# Reading a minibinder interface on a DUF1643 protein

The surface this binder covers is a patchwork of short helices and loops, with histidines, arginines and exposed hydrophobic side chains. It belongs to a DUF1643 domain-containing protein from unclassified Gammaproteobacteria.

Target sequence: MEYQTQKARFSRCRKFRYTLERSWKTGNGTVLFVGLNPSTADHHEDDPTIRRCVRFARDWGFNKLIVANLFAYRATYPEELLNAQEPVGSQNDIWIQRSYRSAQLAVACWGNHGSHIDRSTHIRQQLPRLHYLKMNHSGQPAHPLFLRATATPLLWH

Starting binder: MTKKQKKKVKKLKKQAKKELKKIKKQRKKSTGPNALANYEDSVERTLIILLLRIDRALGGKLKDIDPILDFLQKILDD

The two are predicted to dock like this:
């Protein structure tokens, strides 16, 4: 995938990633995905989750993707996240709000662990027009890797 | 994929199948208000870990996850 821009915003200690951005030539407008937490993989290359979100964004006609997370703490496995002290990150809510304001569509996709430290409830209260692709039986929006590329956003009431 | 990559992917799928069968067995024994949500959480974790491991085995070049999702869905439906 050839991008016009590739950006990421890290904490100084680099244990937290607040946003990741990708843009390309075709399409119009920005979509925000709010996931659980970033992986520890190199931000120069997309992981499978980012590739799936880019596919959704392109298919829906957007030209820019922003990825933010309930927790900015970089971890590959959920156990690392659940055991982390202060996993949200001090600037994370600020960056979520900025990203939300710039996006024409906001999609929650953080999975069943979104209830950890009440984060899903907190972010839902702050972002009034969140969407989801599929709702798990837990009441949490499904992770993007669970979903076929044909999924479409639904408003979360 | 190379022959080596195909063998590694097959091994990873076999391990995930084994884990999903354990999760299904434990689901049948589980009761209470959180049983379904705990089952879904365990399945979701297994699927995400499998996809990340396959992507790593392919050098970060896993392009289409739908066949892997089909494989796992067959196990869950069984």
């Amino acid at each position: 995938m050839e991008y016009q821009t590739q950006k990421a915003r890290f904490s100084r200690c680099r244990k937290f990633r607040y946003t990741l951005e990708r843009s390309w030539k075709t399409g119009n407008g920005t979509v925000l995905f709010v996931g659980l937490n970033p992986s520890t993989a190199d931000h120069h290359e997309d992981d499978p989750t980012i590739r799936r979100c880019v596919r959704f964004a392109r298919d829906w006609g957007f030209n820019k993707l922003i990825v933010a997370n309930l927790f900015a703490y970089r971890a590959t496995y959920p156990e690392e996240l659940l055991n982390a002290q202060e996993p949200v990150g001090s600037q994370n809510d600020i960056w979520i709000q900025r990203s939300y304001r710039s996006a024409q569509l906001a999609v929650a996709c953080w999975g069943n662990h979104g209830s950890h430290i009440d984060r899903s409830t907190h972010i839902r209260q702050q972002l009034p027009r969140l969407h989801y692709l599929k709702m798990n039986h837990s009441g949490q929006p499904a992770h993007p890797l669970f979903l076929r590329a044909t999924a479409t956003p639904l408003l979360w009431h | 994929m190379t022959k080596k990559q195909k063998k590694k992917v097959k091994k990873l799928k076999k391990q995930a199948k084994k884990e999903l069968k354990k999760i299904k067995k434990q689901r049948k024994k589980s009761t209470g208000p959180n049983a379904l949500a705990n089952y879904e959480d365990s399945v979701e974790r297994t699927l995400i870990i499998l996809l990340l491991r396959i992507d790593r085995a392919l050098g970060g070049k896993l392009k289409d996850i739908d066949p892997i999702l089909d494989f796992l869905q067959k196990i869950l439906d069984d």

The 78-residue binder meets the target through its second helix, its third helix and the loop between them. Each trial is compared with the parent sequence, the best design so far. All structures and binding outcomes here come from computation, not measurement.

## Trial 1

Q: How would binding shift if the binder took on V43W and I65K?

A: It would likely weaken. In the parent, V43 on helix 2 rests against the target's F146, and I65 on helix 3 against its R52 and L145. The variant cannot be placed reliably, so the cause could be tryptophan's bulk, lysine's charge near an arginine, or both.

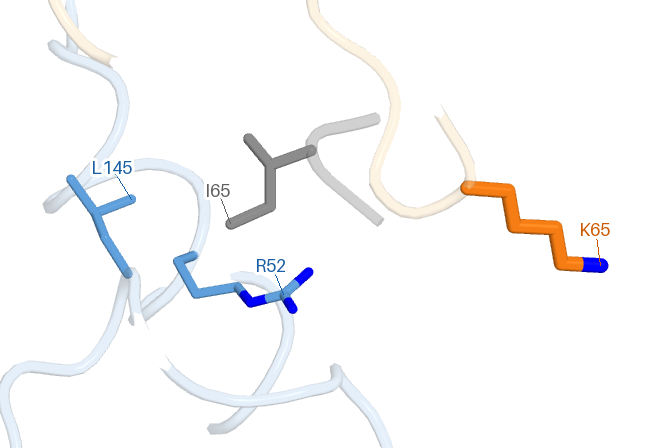
I65K laid onto the earlier design's pose beside target R52 and L145, with the old side chain gray, the new one orange and target residues blue. Here and below, any dashes link polar atoms that lie close in one sampled model; the text follows the consensus of the predictions, so the two can differ.

## Trial 2

Q: Could E40Q weaken the interaction?

A: Yes, it likely does. The binder's E40, on helix 2, hydrogen-bonds to both the backbone and side chain of the target's H137. Glutamine keeps the length but drops the charge, which may matter, although the variant's pose is too uncertain to tell.

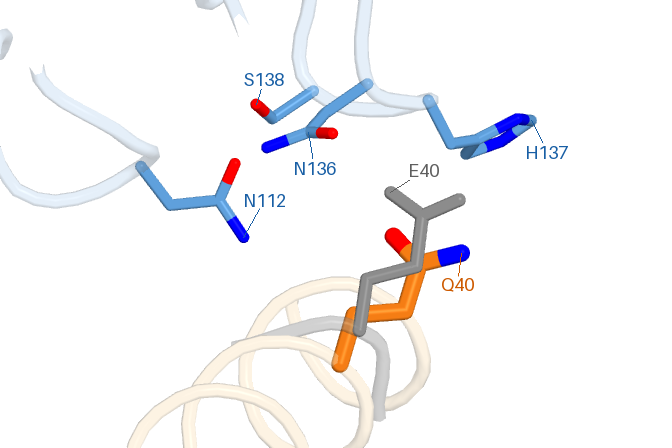
E40Q near target N112, N136, H137 and S138.

## Trial 3

Q: Would I48V disrupt binding?

A: No, predicted binding looks undisturbed. Valine at this helix 2 position leans on the target's H143 as isoleucine does, so the extra carbon seems dispensable. The parent stays.

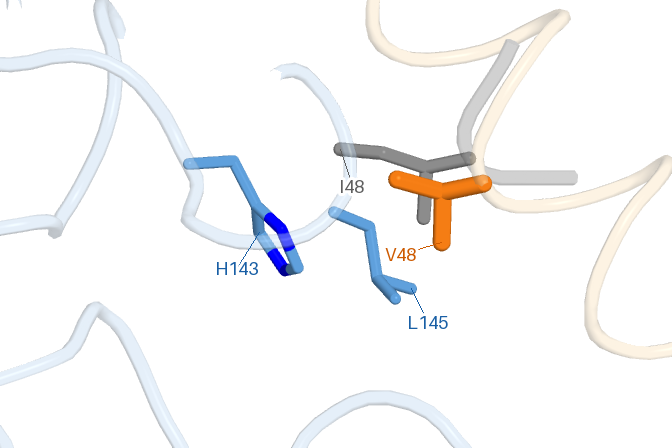
I48V beside target H143 and L145.

## Trial 4

Q: How would binding respond to L51A?

A: It would probably strengthen. Leucine on helix 2 packs against the target's L145, whereas alanine only grazes L145 and P48. The contacts do not explain the gain, though a smaller side chain may let the helix settle more comfortably. L51A joins the parent sequence.

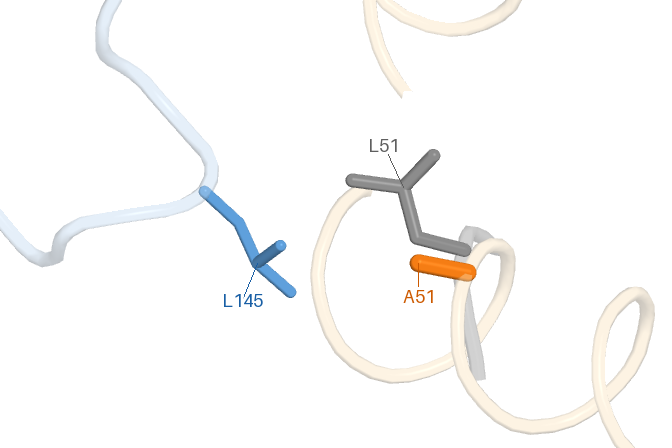
L51A beside target L145.

## Trial 5

Q: Could D55L weaken the interaction?

A: Yes, and the predicted loss is large. The binder's D55, on helix 2, sits against the target's P48 and forms a salt bridge with its R51. Leucine cannot pair with arginine, a plausible cause, though no dependable pose emerges.

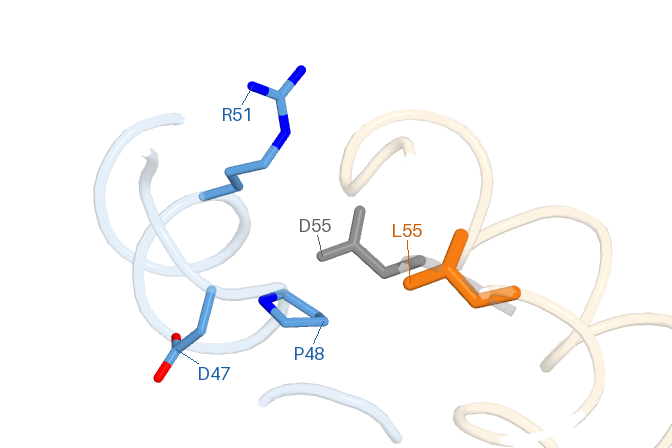
D55L near target D47, P48 and R51.

## Trial 6

Q: Would L36K with E40T disrupt binding?

A: Yes, binding is predicted to weaken. On helix 2, lysine 36 still lies against the target's H137, as leucine does. Threonine 40 loses glutamate's backbone hydrogen bond to H137 and its packing on N136 and H137, merely brushing the target's N112. Its short reach is a likely cause, but the substitutions are not separated.

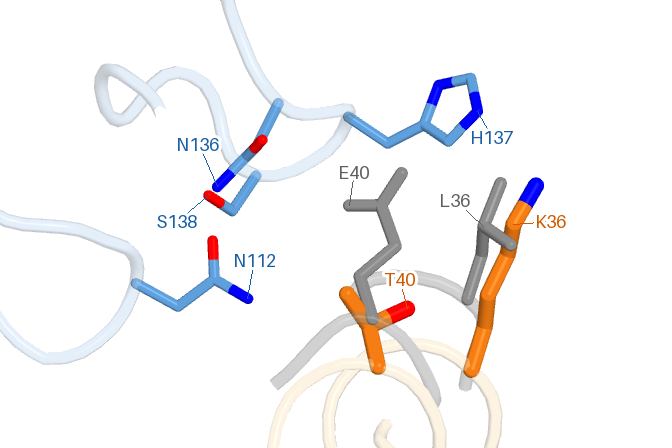
E40T and L36K near target N112, N136, H137 and S138.

## Trial 7

Q: How would binding shift with D41E and D55A?

A: It would likely weaken sharply. On helix 2, glutamate 41 keeps aspartate's hydrogen bond to the target's H113 but no longer touches its N112. Alanine 55 still meets the target's P48 but gives up the R51 salt bridge. The binder's G60 also loses its hold on target R51, and D66 on target R52. Together with trial 5, this points toward the missing acid at 55, without clearing D41E.

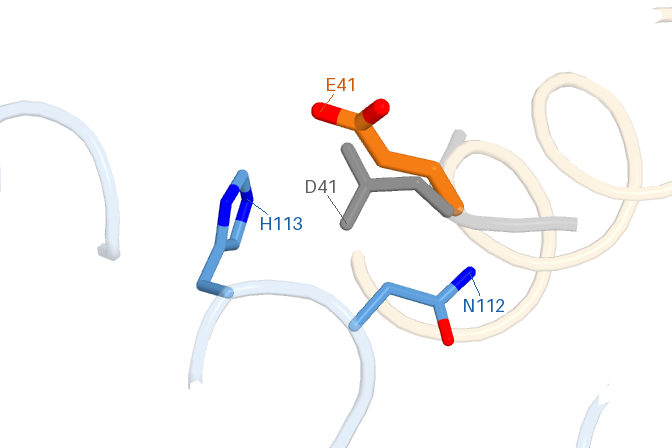
D41E beside target N112 and H113.

## Trial 8

Q: Could L52Y weaken the interaction?

A: Unlikely; it should strengthen it greatly. Leucine on helix 2 contacts only the target's P48. Tyrosine keeps that contact, extends its packing to the target's D47 and L145, and hydrogen-bonds to D47 and T49. A ring tipped with a hydroxyl seems well suited to this partly greasy, partly polar patch. L52Y is carried forward.

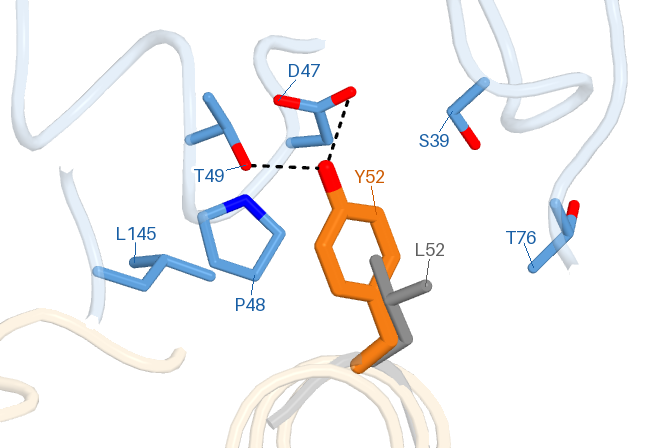
L52Y among target S39, D47, P48, T49, T76 and L145.

## Trial 9

Q: Would E40Q with I48V disrupt binding?

A: Yes, the prediction is for weaker binding. Glutamine 40 keeps the hydrogen bond to the backbone of the target's H137 but loses the one to its side chain. Valine 48 touches the target's L145 as well as H143. The earlier single substitutions implicate E40Q.

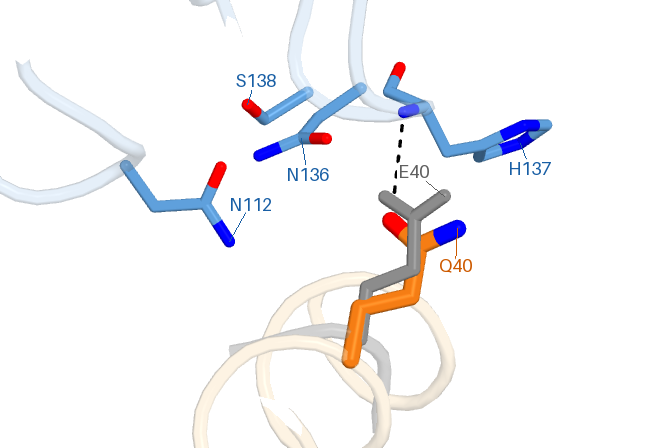
E40Q near target N112, N136, H137 and S138.

## Trial 10

Q: How would binding change with I48S and L62E?

A: It would likely become much weaker. Serine 48 hardly reaches the target's H143, where isoleucine packs. In the binder's loop, glutamate 62 loses the backbone hydrogen bond that leucine makes to the target's R51. The binder's Y52 also parts from target D47, and V43 from target F146. Either polar replacement could be unsettling the interface.

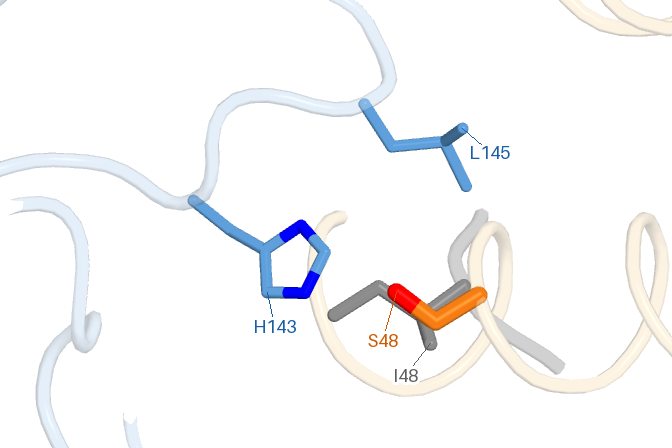
I48S beside target H143 and L145.

## Trial 11

Q: Could D41A with I65V weaken the interaction?

A: Unlikely; it should strengthen it. Alanine 41 touches the target's N112 just as aspartate does in the parent, and valine 65 preserves the packing on target R52 and L145. The new contacts appear nearby: the binder's E44 hydrogen-bonds to N112, E40 reaches target F146, and D64 forms a salt bridge with R52. Smaller side chains may allow a closer fit, but neither can be credited alone. Both enter the parent sequence.

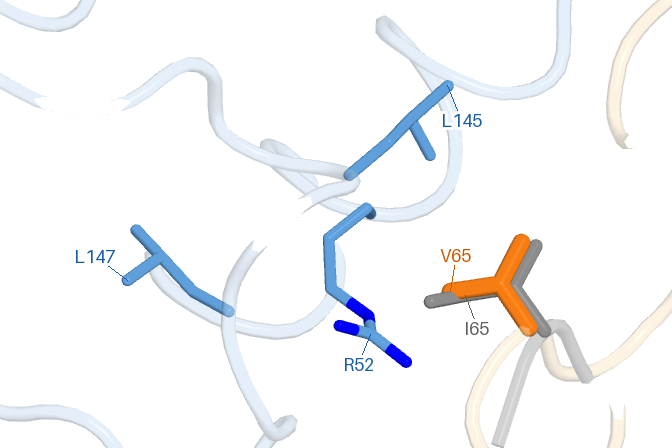
I65V beside target R52, L145 and L147.

## Trial 12

Q: Would E40Q disrupt binding in this parent?

A: Yes, modelled binding weakens. Glutamine retains the bond to the target's H137 backbone, but loses the bond to the histidine side chain and the packing on N136 and F146. This site appears to favor a carboxylate, which accepts hydrogen bonds at both oxygens.

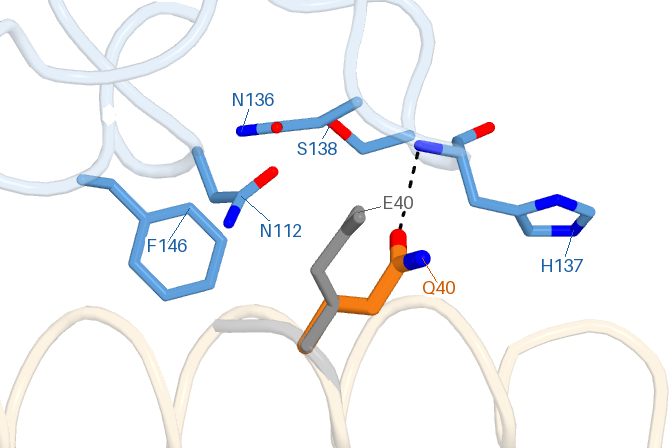
E40Q near target N112, N136, H137, S138 and F146.

## Trial 13

Q: How would binding shift with R45K and I48V?

A: It would probably stay about the same. Lysine 45, on helix 2, keeps arginine's salt bridge to the target's E79 and adds contact with its P78. Valine 48 stays on the target's H143 and also meets L145. Neither is adopted.

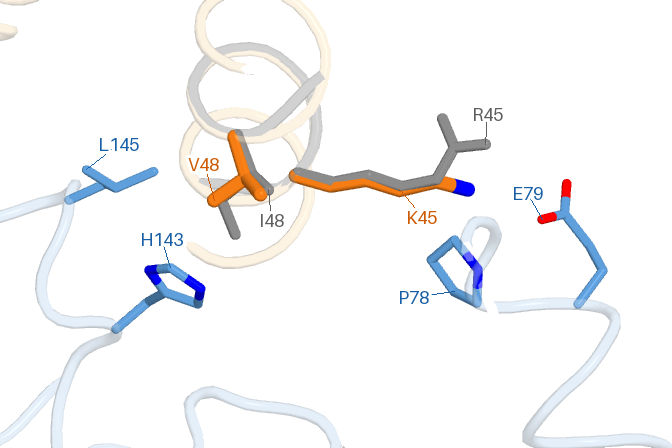
I48V and R45K near target P78, E79, H143 and L145.

## Trial 14

Q: Could I48V alone weaken the interaction in this parent?

A: Unlikely; it should stay similar. Valine again holds the target's H143 and adds L145, with no apparent benefit. Either branched hydrophobic side chain seems to serve, and isoleucine remains.

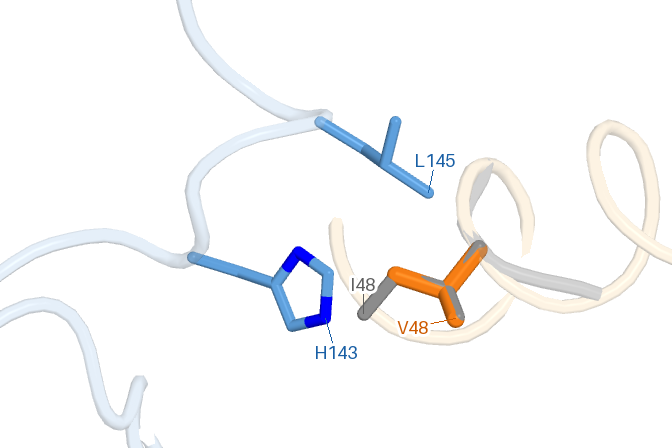
I48V beside target H143 and L145.

## Trial 15

Q: Would R45K alone disrupt binding?

A: No, computed binding is essentially unchanged. Both side chains form a salt bridge with the target's E79, suggesting that either positive group will do. The parent keeps arginine.

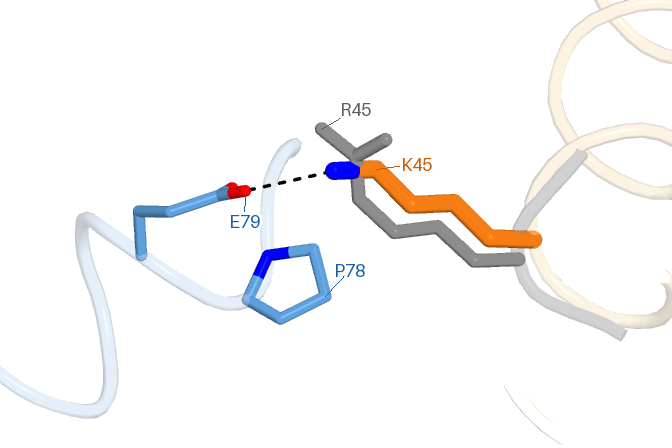
R45K beside target P78 and E79.

## Trial 16

Q: How would binding shift if the binder took on E40I?

A: It would likely weaken greatly. Isoleucine still touches the target's H137, but its side chain cannot hydrogen-bond, and the contacts with N136 and F146 vanish. The binder's A37, A41 and E44 also lose contacts with the target's S138, N112 and H143 backbone, respectively. Glutamate thus appears to anchor this whole stretch of helix.

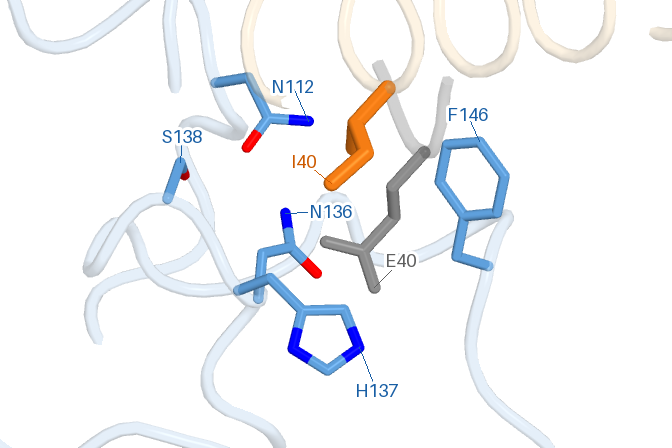
E40I near target N112, N136, H137, S138 and F146.

## What this target wants

The best design overall comes from trial 11 and carries D41A, L51A, L52Y and I65V. It has a confidently modelled interface and is predicted to bind far better than the start.

Final binder: MTKKQKKKVKKLKKQAKKELKKIKKQRKKSTGPNALANYEASVERTLIILAYRIDRALGGKLKDVDPILDFLQKILDD

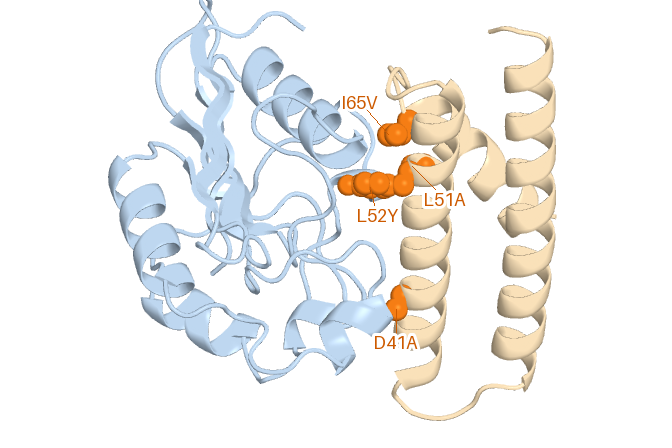
The final complex, with the target pale blue, the binder pale orange and the side chains that differ from the start as orange spheres.

The predictions favor three anchors on helix 2: glutamate at 40 for the target's H137, tyrosine at 52 for its D47, P48, T49 and L145, and aspartate at 55 for its R51. They also favor alanine at 51 and, as a pair, alanine at 41 with valine at 65. Position 45 accepts arginine or lysine opposite the target's E79, and position 48 accepts isoleucine or valine against its H143.

Other modelled contacts are less tested. The binder's E44 hydrogen-bonds to the target's N112, N136 and H143, while V43, L47 and L69 cover its F146. The acidic binder residues D64, D66 and D70 pair with the target's arginines at 52, 55 and 148.

The predictions argue most clearly against removing the acid at binder position 40 or 55. They also disfavor V43W with I65K and I48S with L62E, pairs that put bulky or polar side chains in place of aliphatic ones.